Client: The target is an ATPase from Cyanophyceae, possibly just one domain of it: MLTLEEGLAIVEQILPQGCLNKAQKIIFRSSWGGQSYHEIARAFDYDYGYIKDTGSKLWQLLTEILGEKVTKLNFKGVLQRYVKLKTGNEGFLAS

The starting antibody Fv, numbered sequentially along each chain, is: VH: QVQLQQSGTELVMPGASVKMSCKASGYTITDYTTHWVKQRPGQGLEWIGSIFPLFNIVSHNEKFKGKATLTVDESSSTAYMQLSSLTSEDSAVYFCSRSTLFDGGFEYWGQGTSVTVSS VL: DIVLTQSPAILSVSPGERVSFSCRASQNVFKYLHWYQQRTNESPRLIIKYATSLESGIPSRFSGSGSGTDFTLSINSVESEDIADYYCQQDYQLPFTFGGGTKLELK

Here is the predicted structure of the unmutated complex.
């Protein structure tokens, strides 16, 4: 239903800054595809500890904004439910 | 700065339709969600529907499906609401308002359009 | 639909008194509860968003508290300009709903 690009657009609209930084985008996109922090760090030549910490902070930020717990494992479902609650639609776009 | 300027008072006959406008200035209308709210005399506020620009979706309170039609004309920076098949129950003040996302409250409001359905 | 129950319907106070407005949601709306002020013959005006955040330009005598289902708007020292109707509103989920309102009046 919700695509990666739609999920990313939603997150960037609800963030205080209005966008994710480079590492956060990599973590979001790669986590959407089911990759572990180890896989992400290796694939993009980042320190594992940096990727894990950055990802943890990203999910915590979303938890505060969305008002329910967000994790690396559940964030797709949380975003899907959020849009359904706000618009009455699970998959989107009228054109 | 940010303003929502609504069209003037409407006195209409039962069974007719009315189309009211909400002109946005000081911002790009498609960057924000536009909402419509009804207030009958001496009564509270009732949400009619919203246009969600991220997805180009219009959502209605079920009570107003078939009654209210919501549109936006981006080139004139104007939102519209048309009410059809008017009855005395439709006599009210109708507000447009704006929010930034799907939530966060309705942060700017138009001055309201008064509709009176004569009998 | 999420029902927001505001109580009492009318609050009568003297200038300088502290007043509290209650809003109870029929189900958890988390923080997605906002407060509006509407003076006679005016449009509503957002005063508190996300239960606790004071909107820009709103006097610091206003405050909001609560989460989930029980919410409170407070004015710590009422002034004559505060005479208005007050509404809570949720945008947690569709349909968006308002409480029935509480009228603040001076004794």
């Amino acid at each position: 239903m919700l695509t990666l690009e739609e999920g990313l657009a939603i997150v960037e609209q609800i963030l205080p800054q209005g966008c994710l930084n480079k590492a956060q985008k990599i973590i979001f996109r790669s986590s959407w595809g089911g990759q572990s922090y180890h896989e992400i760090a290796r694939a993009f030549d980042y320190d594992y500890g940096y990727i894990k910490d950055t990802g943890s902070k990203l999910w915590q930020l979303l938890t505060e904004i969305l008002g329910e717990k967000v994790t690396k494992l559940n964030f797709k479902g949380v975003l899907q439910r959020y849009v359904k609650l706000k618009t009455g639609n699970e998959g989107f776009l009228a054109s | 700065q940010v303003q929502l300027q609504q069209s003037g008072t409407e006195l209409v006959m039962p069974g007719a339709s009315v189309k009211m406008s909400c002109k946005a200035s000081g911002y790009t209308i498609t960057d924000y969600t536009t909402h419509w709210v009804k207030q009958r005399p001496g009564q509270g506020l009732e949400w009619i529907g919203s246009i969600f620009p991220l997805f180009n979706i219009v959502s209605h309170n079920e009570k107003f499906k078939g009654k209210a039609t919501l549109t936006v004309d981006e080139s004139s920076s104007t939102a519209y609401m048309q009410l059809s098949s008017l009855t005395s129950e439709d006599s009210a003040v109708y507000f447009c308002s704006r929010s930034t996302l799907f939530d966060g409250g309705f942060e700017y409001w138009g001055q309201g359009t008064s509709v009176t359905v004569s009998s | 639909d999420i029902v927001l129950t505001q109580s009492p319907a009318i609050l009568s106070v003297s200038p300088g008194e502290r007043v509290s407005f209650s809003c109870r949601a029929s189900q958890n709306v988390f923080k997605y509860l906002h407060w509006y002020q509407q003076r006679t013959n005016e449009s509503p005006r957002l005063i508190i968003k996300y239960a606790t955040s004071l909107e820009s330009g709103i006097p610091s005598r206003f405050s909001g508290s609560g989460s989930g289902t029980d919410f409170t708007l407070s004015i710590n020292s009422v002034e004559s300009e505060d005479i208005a109707d007050y509404y809570c509103q949720q945008d947690y989920q569709l349909p968006f709903t308002f409480g029935g309102g509480t009228k603040l009046e001076l004794k």

Consultant: All structures and binding effects here are computed, and none is measured.

Client: What does heavy F55S/L101I do?

Consultant: It is predicted to bind worse than the starting design. Heavy F55 in CDR-H2 lies against target I10 and F92, and heavy L101 in CDR-H3 against target Q13. The variant has no reliable pose. Losing the aromatic ring may cost hydrophobic contact, but neither mutation is isolated.

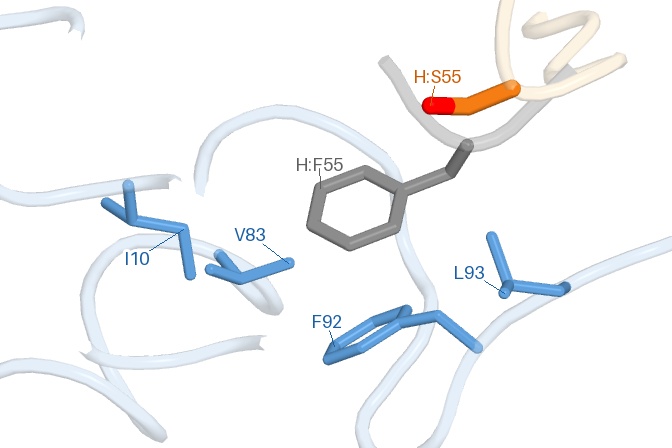
Heavy F55S overlaid on the earlier pose near target I10, V83 and F92, with the old side chain gray, the new orange and target residues blue. The close-ups each come from a single predicted structure, whose polar contacts are dashed; the text goes by what most predictions agree on, which may be fewer bonds.

Client: And light Y32D, in CDR-L1?

Consultant: This underperforms in silico. The tyrosine hydrogen-bonds to the backbone of target I65, and with aspartate the placement becomes uncertain. A short, charged side chain probably makes a poor substitute for a ring here.

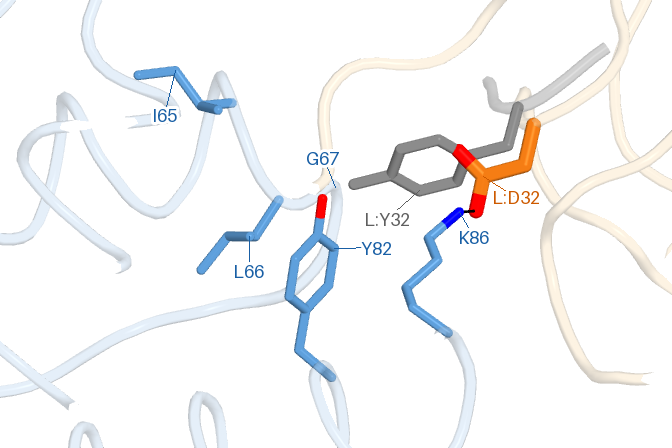
Light Y32D near target I65, L66 and Y82.

Client: How about heavy D103Y with light Q93Y?

Consultant: The pair is predicted to impair binding. Heavy D103 forms a salt bridge with target K86 and a hydrogen bond to target Y82, while light Q93 in CDR-L3 touches target L85. Tyrosine cannot supply that charge, though with no dependable pose, either mutation could be responsible.

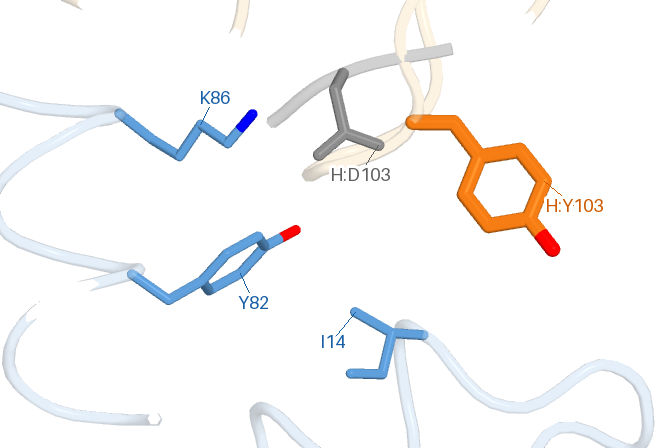
Heavy D103Y overlaid on the earlier pose beside target Y82 and K86.

Client: What about light Q93W alone?

Consultant: Predicted binding is worse. No clear pose emerges, so I can only infer that the bulky indole fits poorly where glutamine meets target L85.

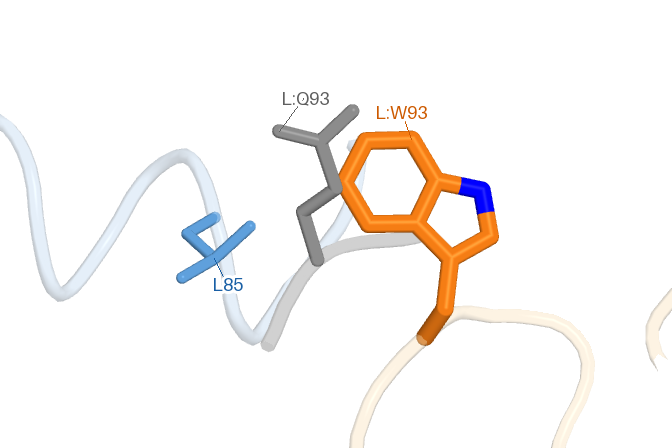
Light Q93W beside target L85.

Client: And heavy L101V with light Q93V?

Consultant: That underperforms in silico too, without a settled pose. The shorter valines may fail to reach target Q13 and L85, respectively, but their effects cannot be separated.

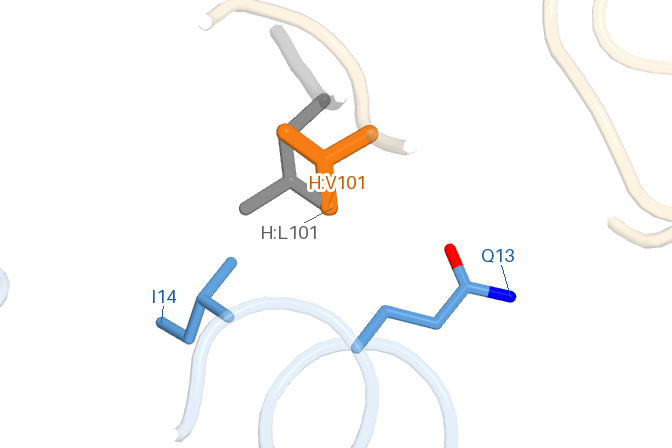
Heavy L101V near target Q13 and I14.

Client: What happens with heavy D103N?

Consultant: It is predicted to bind worse, and its placement is unresolved. Asparagine keeps aspartate's size and can hydrogen-bond, which suggests that the negative charge facing target K86 matters.

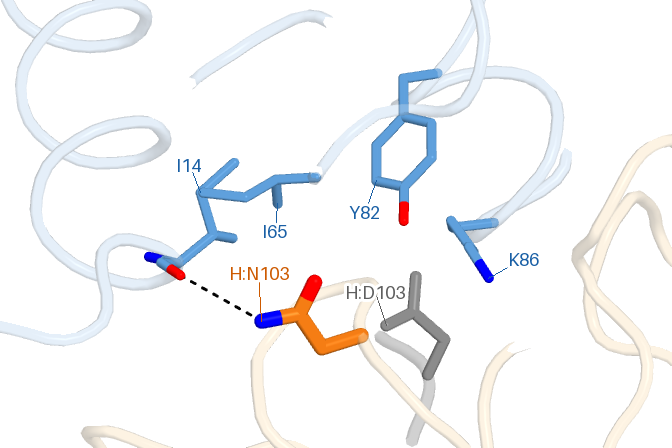
Heavy D103N near target Y82 and K86.

Client: How does heavy F102Q with light D91N fare?

Consultant: It underperforms the starting design in silico. Heavy F102 nestles against target Y82, K86 and T87, and light D91 bonds to target K86 through its backbone. The variant lacks a trustworthy pose. Losing the ring or the charge could each contribute.

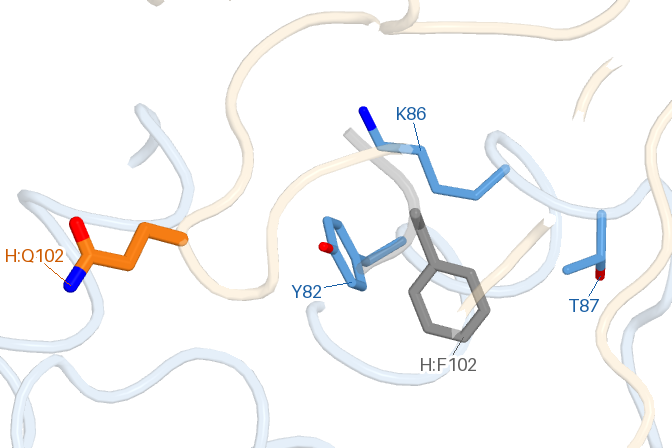
Heavy F102Q overlaid on the earlier pose by target Y82, K86 and T87.

Client: And light L94I?

Consultant: This is predicted to bind far better and becomes the incumbent. Like leucine, isoleucine makes a backbone-to-backbone hydrogen bond with target L85 and rests against K86 and T87, but it also reaches G88. Branching nearer the backbone may suit this helix end, though one added contact hardly explains so large a gain.

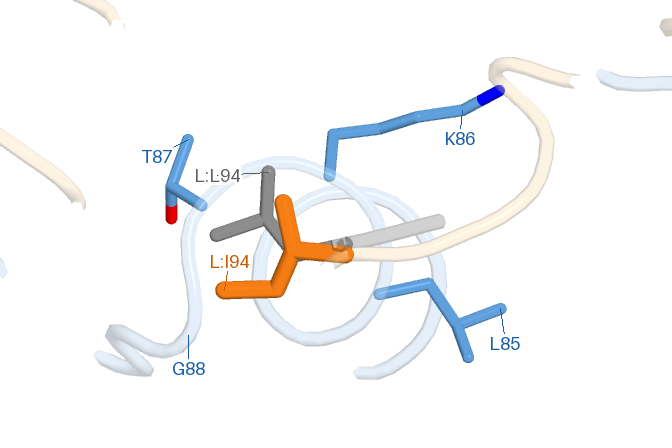
Light L94I beside target L85, K86, T87 and G88.

Client: From there, what about heavy L101T with light I94Q?

Consultant: It underperforms the incumbent in silico. Heavy T101 hydrogen-bonds to target Q13 where leucine packed. Light Q94 adds bonds to the backbone of target K86 and T87 but loses G88. The new polar bonds may not repay the cost of shedding water.

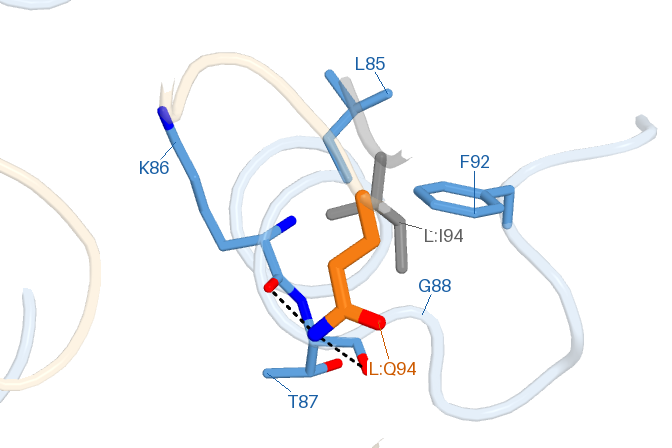
Light I94Q beside target L85, K86, T87 and G88.

Client: And light Q93K/I94L?

Consultant: Predicted binding is far worse. Light K93 makes no lasting contact, and light L94 loses target G88 and the backbone bond to L85. Light Y92 also leaves target L85, and new contacts elsewhere, including a salt bridge from heavy K65 to target E90, do not compensate. Undoing the isoleucine probably explains at least part of this.

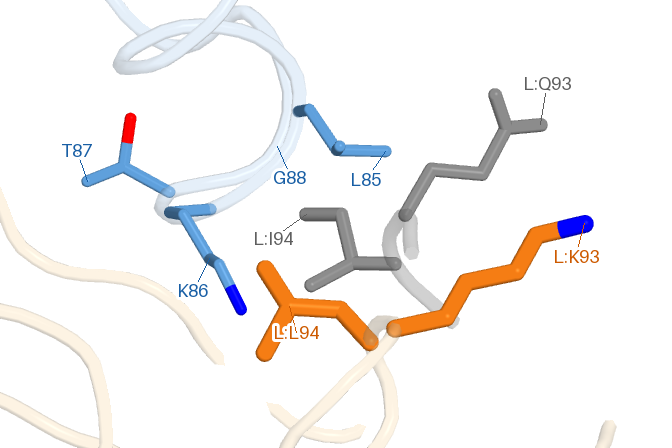
Light Q93K/I94L near target L85, K86, T87 and G88.

Client: What does heavy F102A with light Y92F do?

Consultant: It is predicted to impair binding severely, leaving no credible pose. In the incumbent, heavy F102 fills the space among target I14, Y82, K86 and T87. Light Y92 touches target L85 and bonds to K86 through its backbone, which phenylalanine could also do, so I suspect the alanine, without proof.

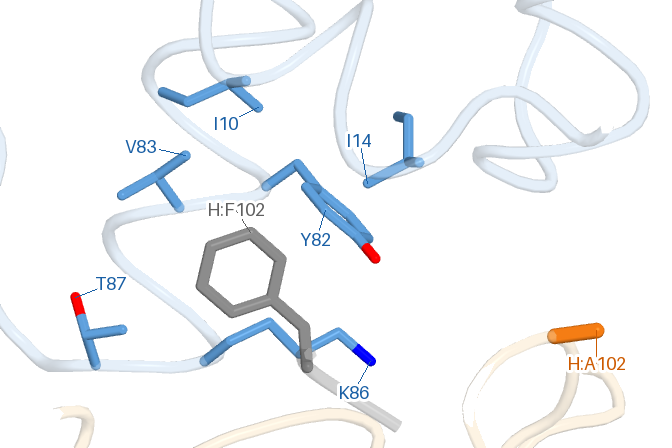
Heavy F102A overlaid on the earlier pose among target I14, Y82, K86 and T87.

Client: And heavy F102Q with light I94Q?

Consultant: This underperforms badly in silico, with no stable placement. Both mutations put polar amides where hydrophobic side chains lie against target K86 and T87, plausibly weakening that patch from both chains at once.

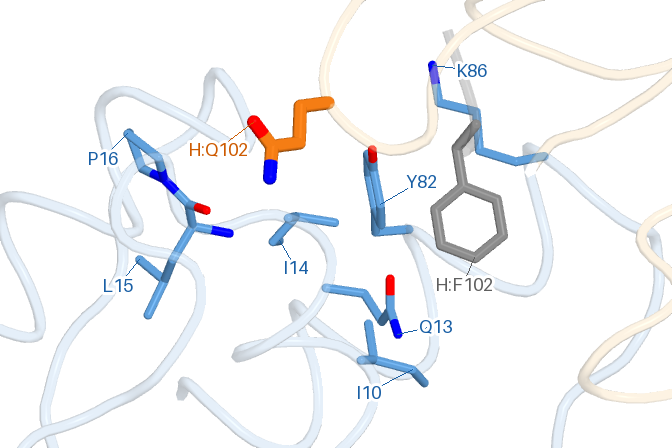
Heavy F102Q overlaid on the earlier pose near target I14, Y82 and K86.

Client: How about heavy S59Y with light D91Y?

Consultant: The variant is predicted to bind far worse. Heavy S59 hydrogen-bonds to the backbone of target T87, and light D91 uses its own backbone to hold target K86. Two large rings may crowd these close contacts, but the pose is too uncertain to tell.

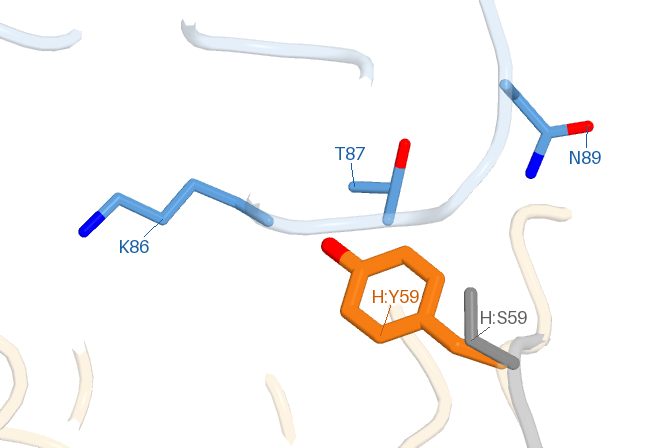
Heavy S59Y overlaid on the earlier pose near target K86, T87 and N89.

Client: What about light I94H?

Consultant: It underperforms in silico. Histidine keeps the backbone bond with target L85 and contact with T87 and G88, but loses K86. Reaching G88 is apparently not enough, and isoleucine's particular nonpolar shape seems to matter.

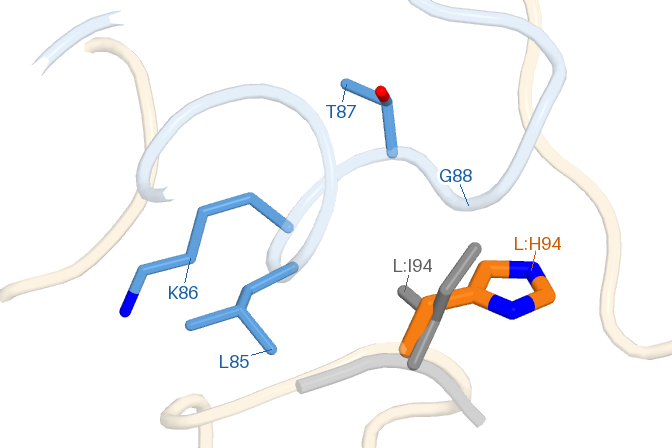
Light I94H beside target L85, K86, T87 and G88.

Client: And light F30R/Y32F?

Consultant: This is predicted to improve binding and is the new incumbent. Light F30 only grazes target G67, whereas arginine forms a salt bridge with target E68. Light F32 gives up tyrosine's bond to the backbone of target L66 and sits loosely near L66, Y82 and K86. Heavy F102 also gains target I10. The hydroxyl looks dispensable in this pairing, though neither mutation can take sole credit.

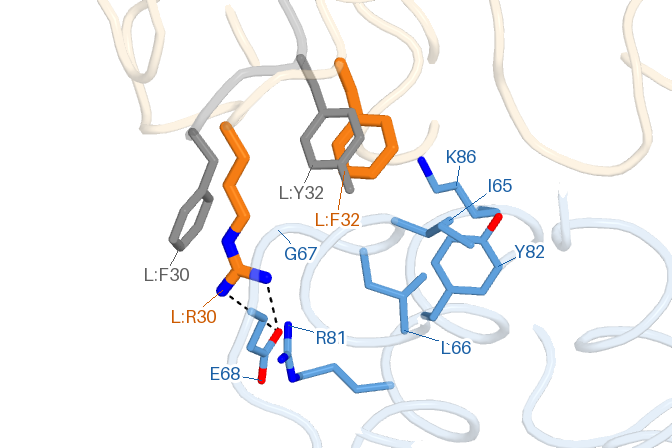
Light F30R/Y32F near target L66, G67, E68 and Y82.

Client: What does heavy D103S do to that design?

Consultant: Binding is predicted to be much worse. Serine loses the salt bridge with target K86 and the hydrogen bond to Y82, keeping only a faint touch on K86. Together with the asparagine result, this points to a need for the carboxylate.

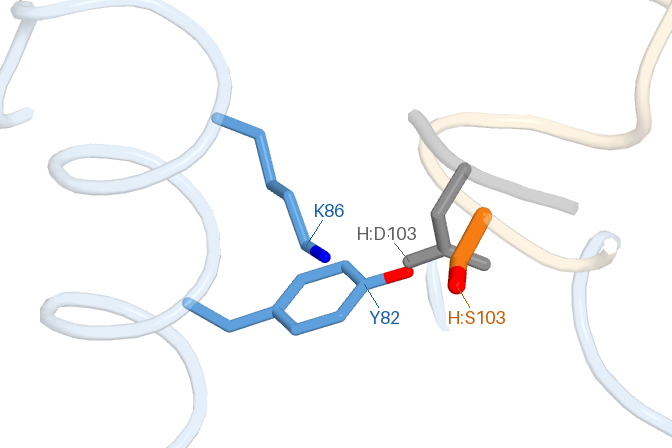
Heavy D103S beside target Y82 and K86.

Client: And light D91S?

Consultant: It underperforms by a wide margin in silico. The backbone bond to target K86 survives, but heavy D103 loses its salt bridge to that lysine, and heavy F55 leaves target F92. The light-chain aspartate may help indirectly, by keeping the lysine's surroundings negative.

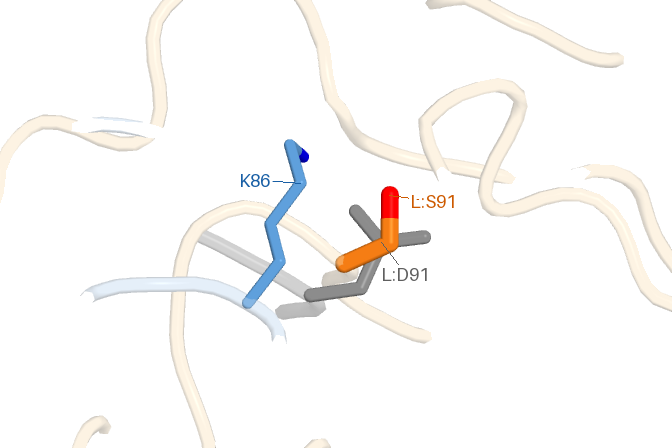
Light D91S beside target K86.

Client: How does heavy F55W with light Y92W fare?

Consultant: It outperforms the incumbent in silico and replaces it. Heavy W55 keeps target E6 and I10 while trading F92 for A9. Light W92 stays on target L85 and adds a backbone bond to K86. The pose shifts, so that heavy F102 and D103 gain backbone bonds to target Q13, while heavy F52 and S59 release target T87. Broader rings may cover these helices better, but the mutations are not isolated.

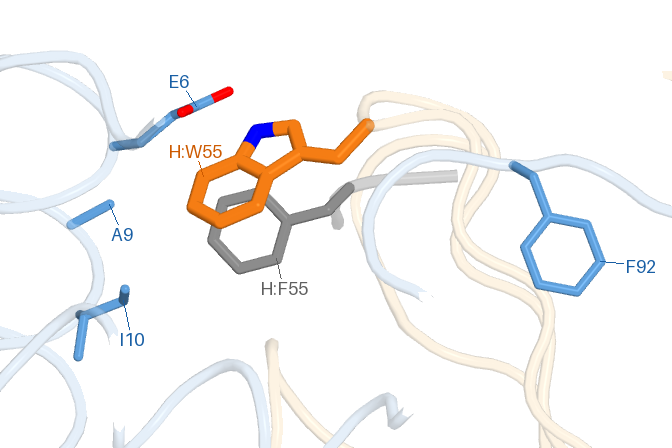
Heavy F55W near target E6, A9, I10 and F92.

Client: Which design is best overall?

Consultant: That one, carrying heavy F55W and light F30R/Y32F/Y92W/L94I. It is predicted to bind far better than the start, with a confidently modelled interface: VH: QVQLQQSGTELVMPGASVKMSCKASGYTITDYTTHWVKQRPGQGLEWIGSIFPLWNIVSHNEKFKGKATLTVDESSSTAYMQLSSLTSEDSAVYFCSRSTLFDGGFEYWGQGTSVTVSS VL: DIVLTQSPAILSVSPGERVSFSCRASQNVRKFLHWYQQRTNESPRLIIKYATSLESGIPSRFSGSGSGTDFTLSINSVESEDIADYYCQQDWQIPFTFGGGTKLELK

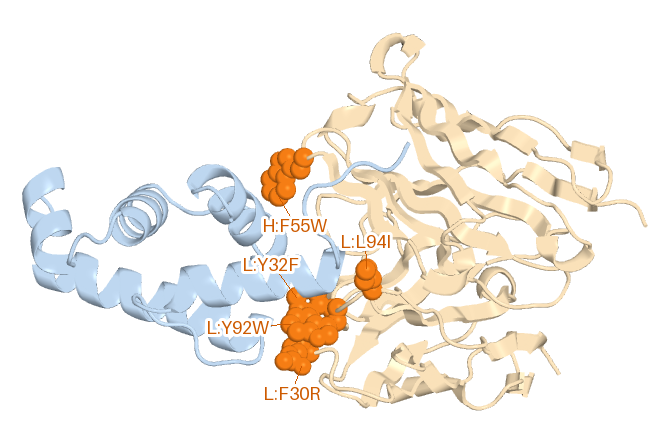
The whole final complex, with the target pale blue, the binder pale orange and side chains that differ from the start as orange spheres.

Client: So what does this target want from a binder?

Consultant: The predictions favor a grip centered on target K86. Heavy D103 supplies its salt bridge and also bonds to target Y82 and Q13. Light D91 and W92 hold the lysine through their backbones, with aspartate preferred at light 91. Beside it, light 94 favors isoleucine, which covers target K86 and T87 and bonds to the backbone of L85.

Aromatic side chains appear to suit the surrounding surface: heavy F102 among target I10, Y82, V83, K86 and T87, heavy W55 on target E6, A9 and I10, light W92 on target L85, and light F32 on target I65 and Y82. Light R30 ends up bonding to the backbone of target L66, so its earlier salt bridge may not be essential. The evidence for heavy 55 and 102 and light 30 and 92 comes only from paired mutations.

The predictions argue against neutralizing either aspartate, putting polar residues at light 94, aspartate at light 32 or tryptophan at light 93, and, less certainly, replacing heavy L101 or F102.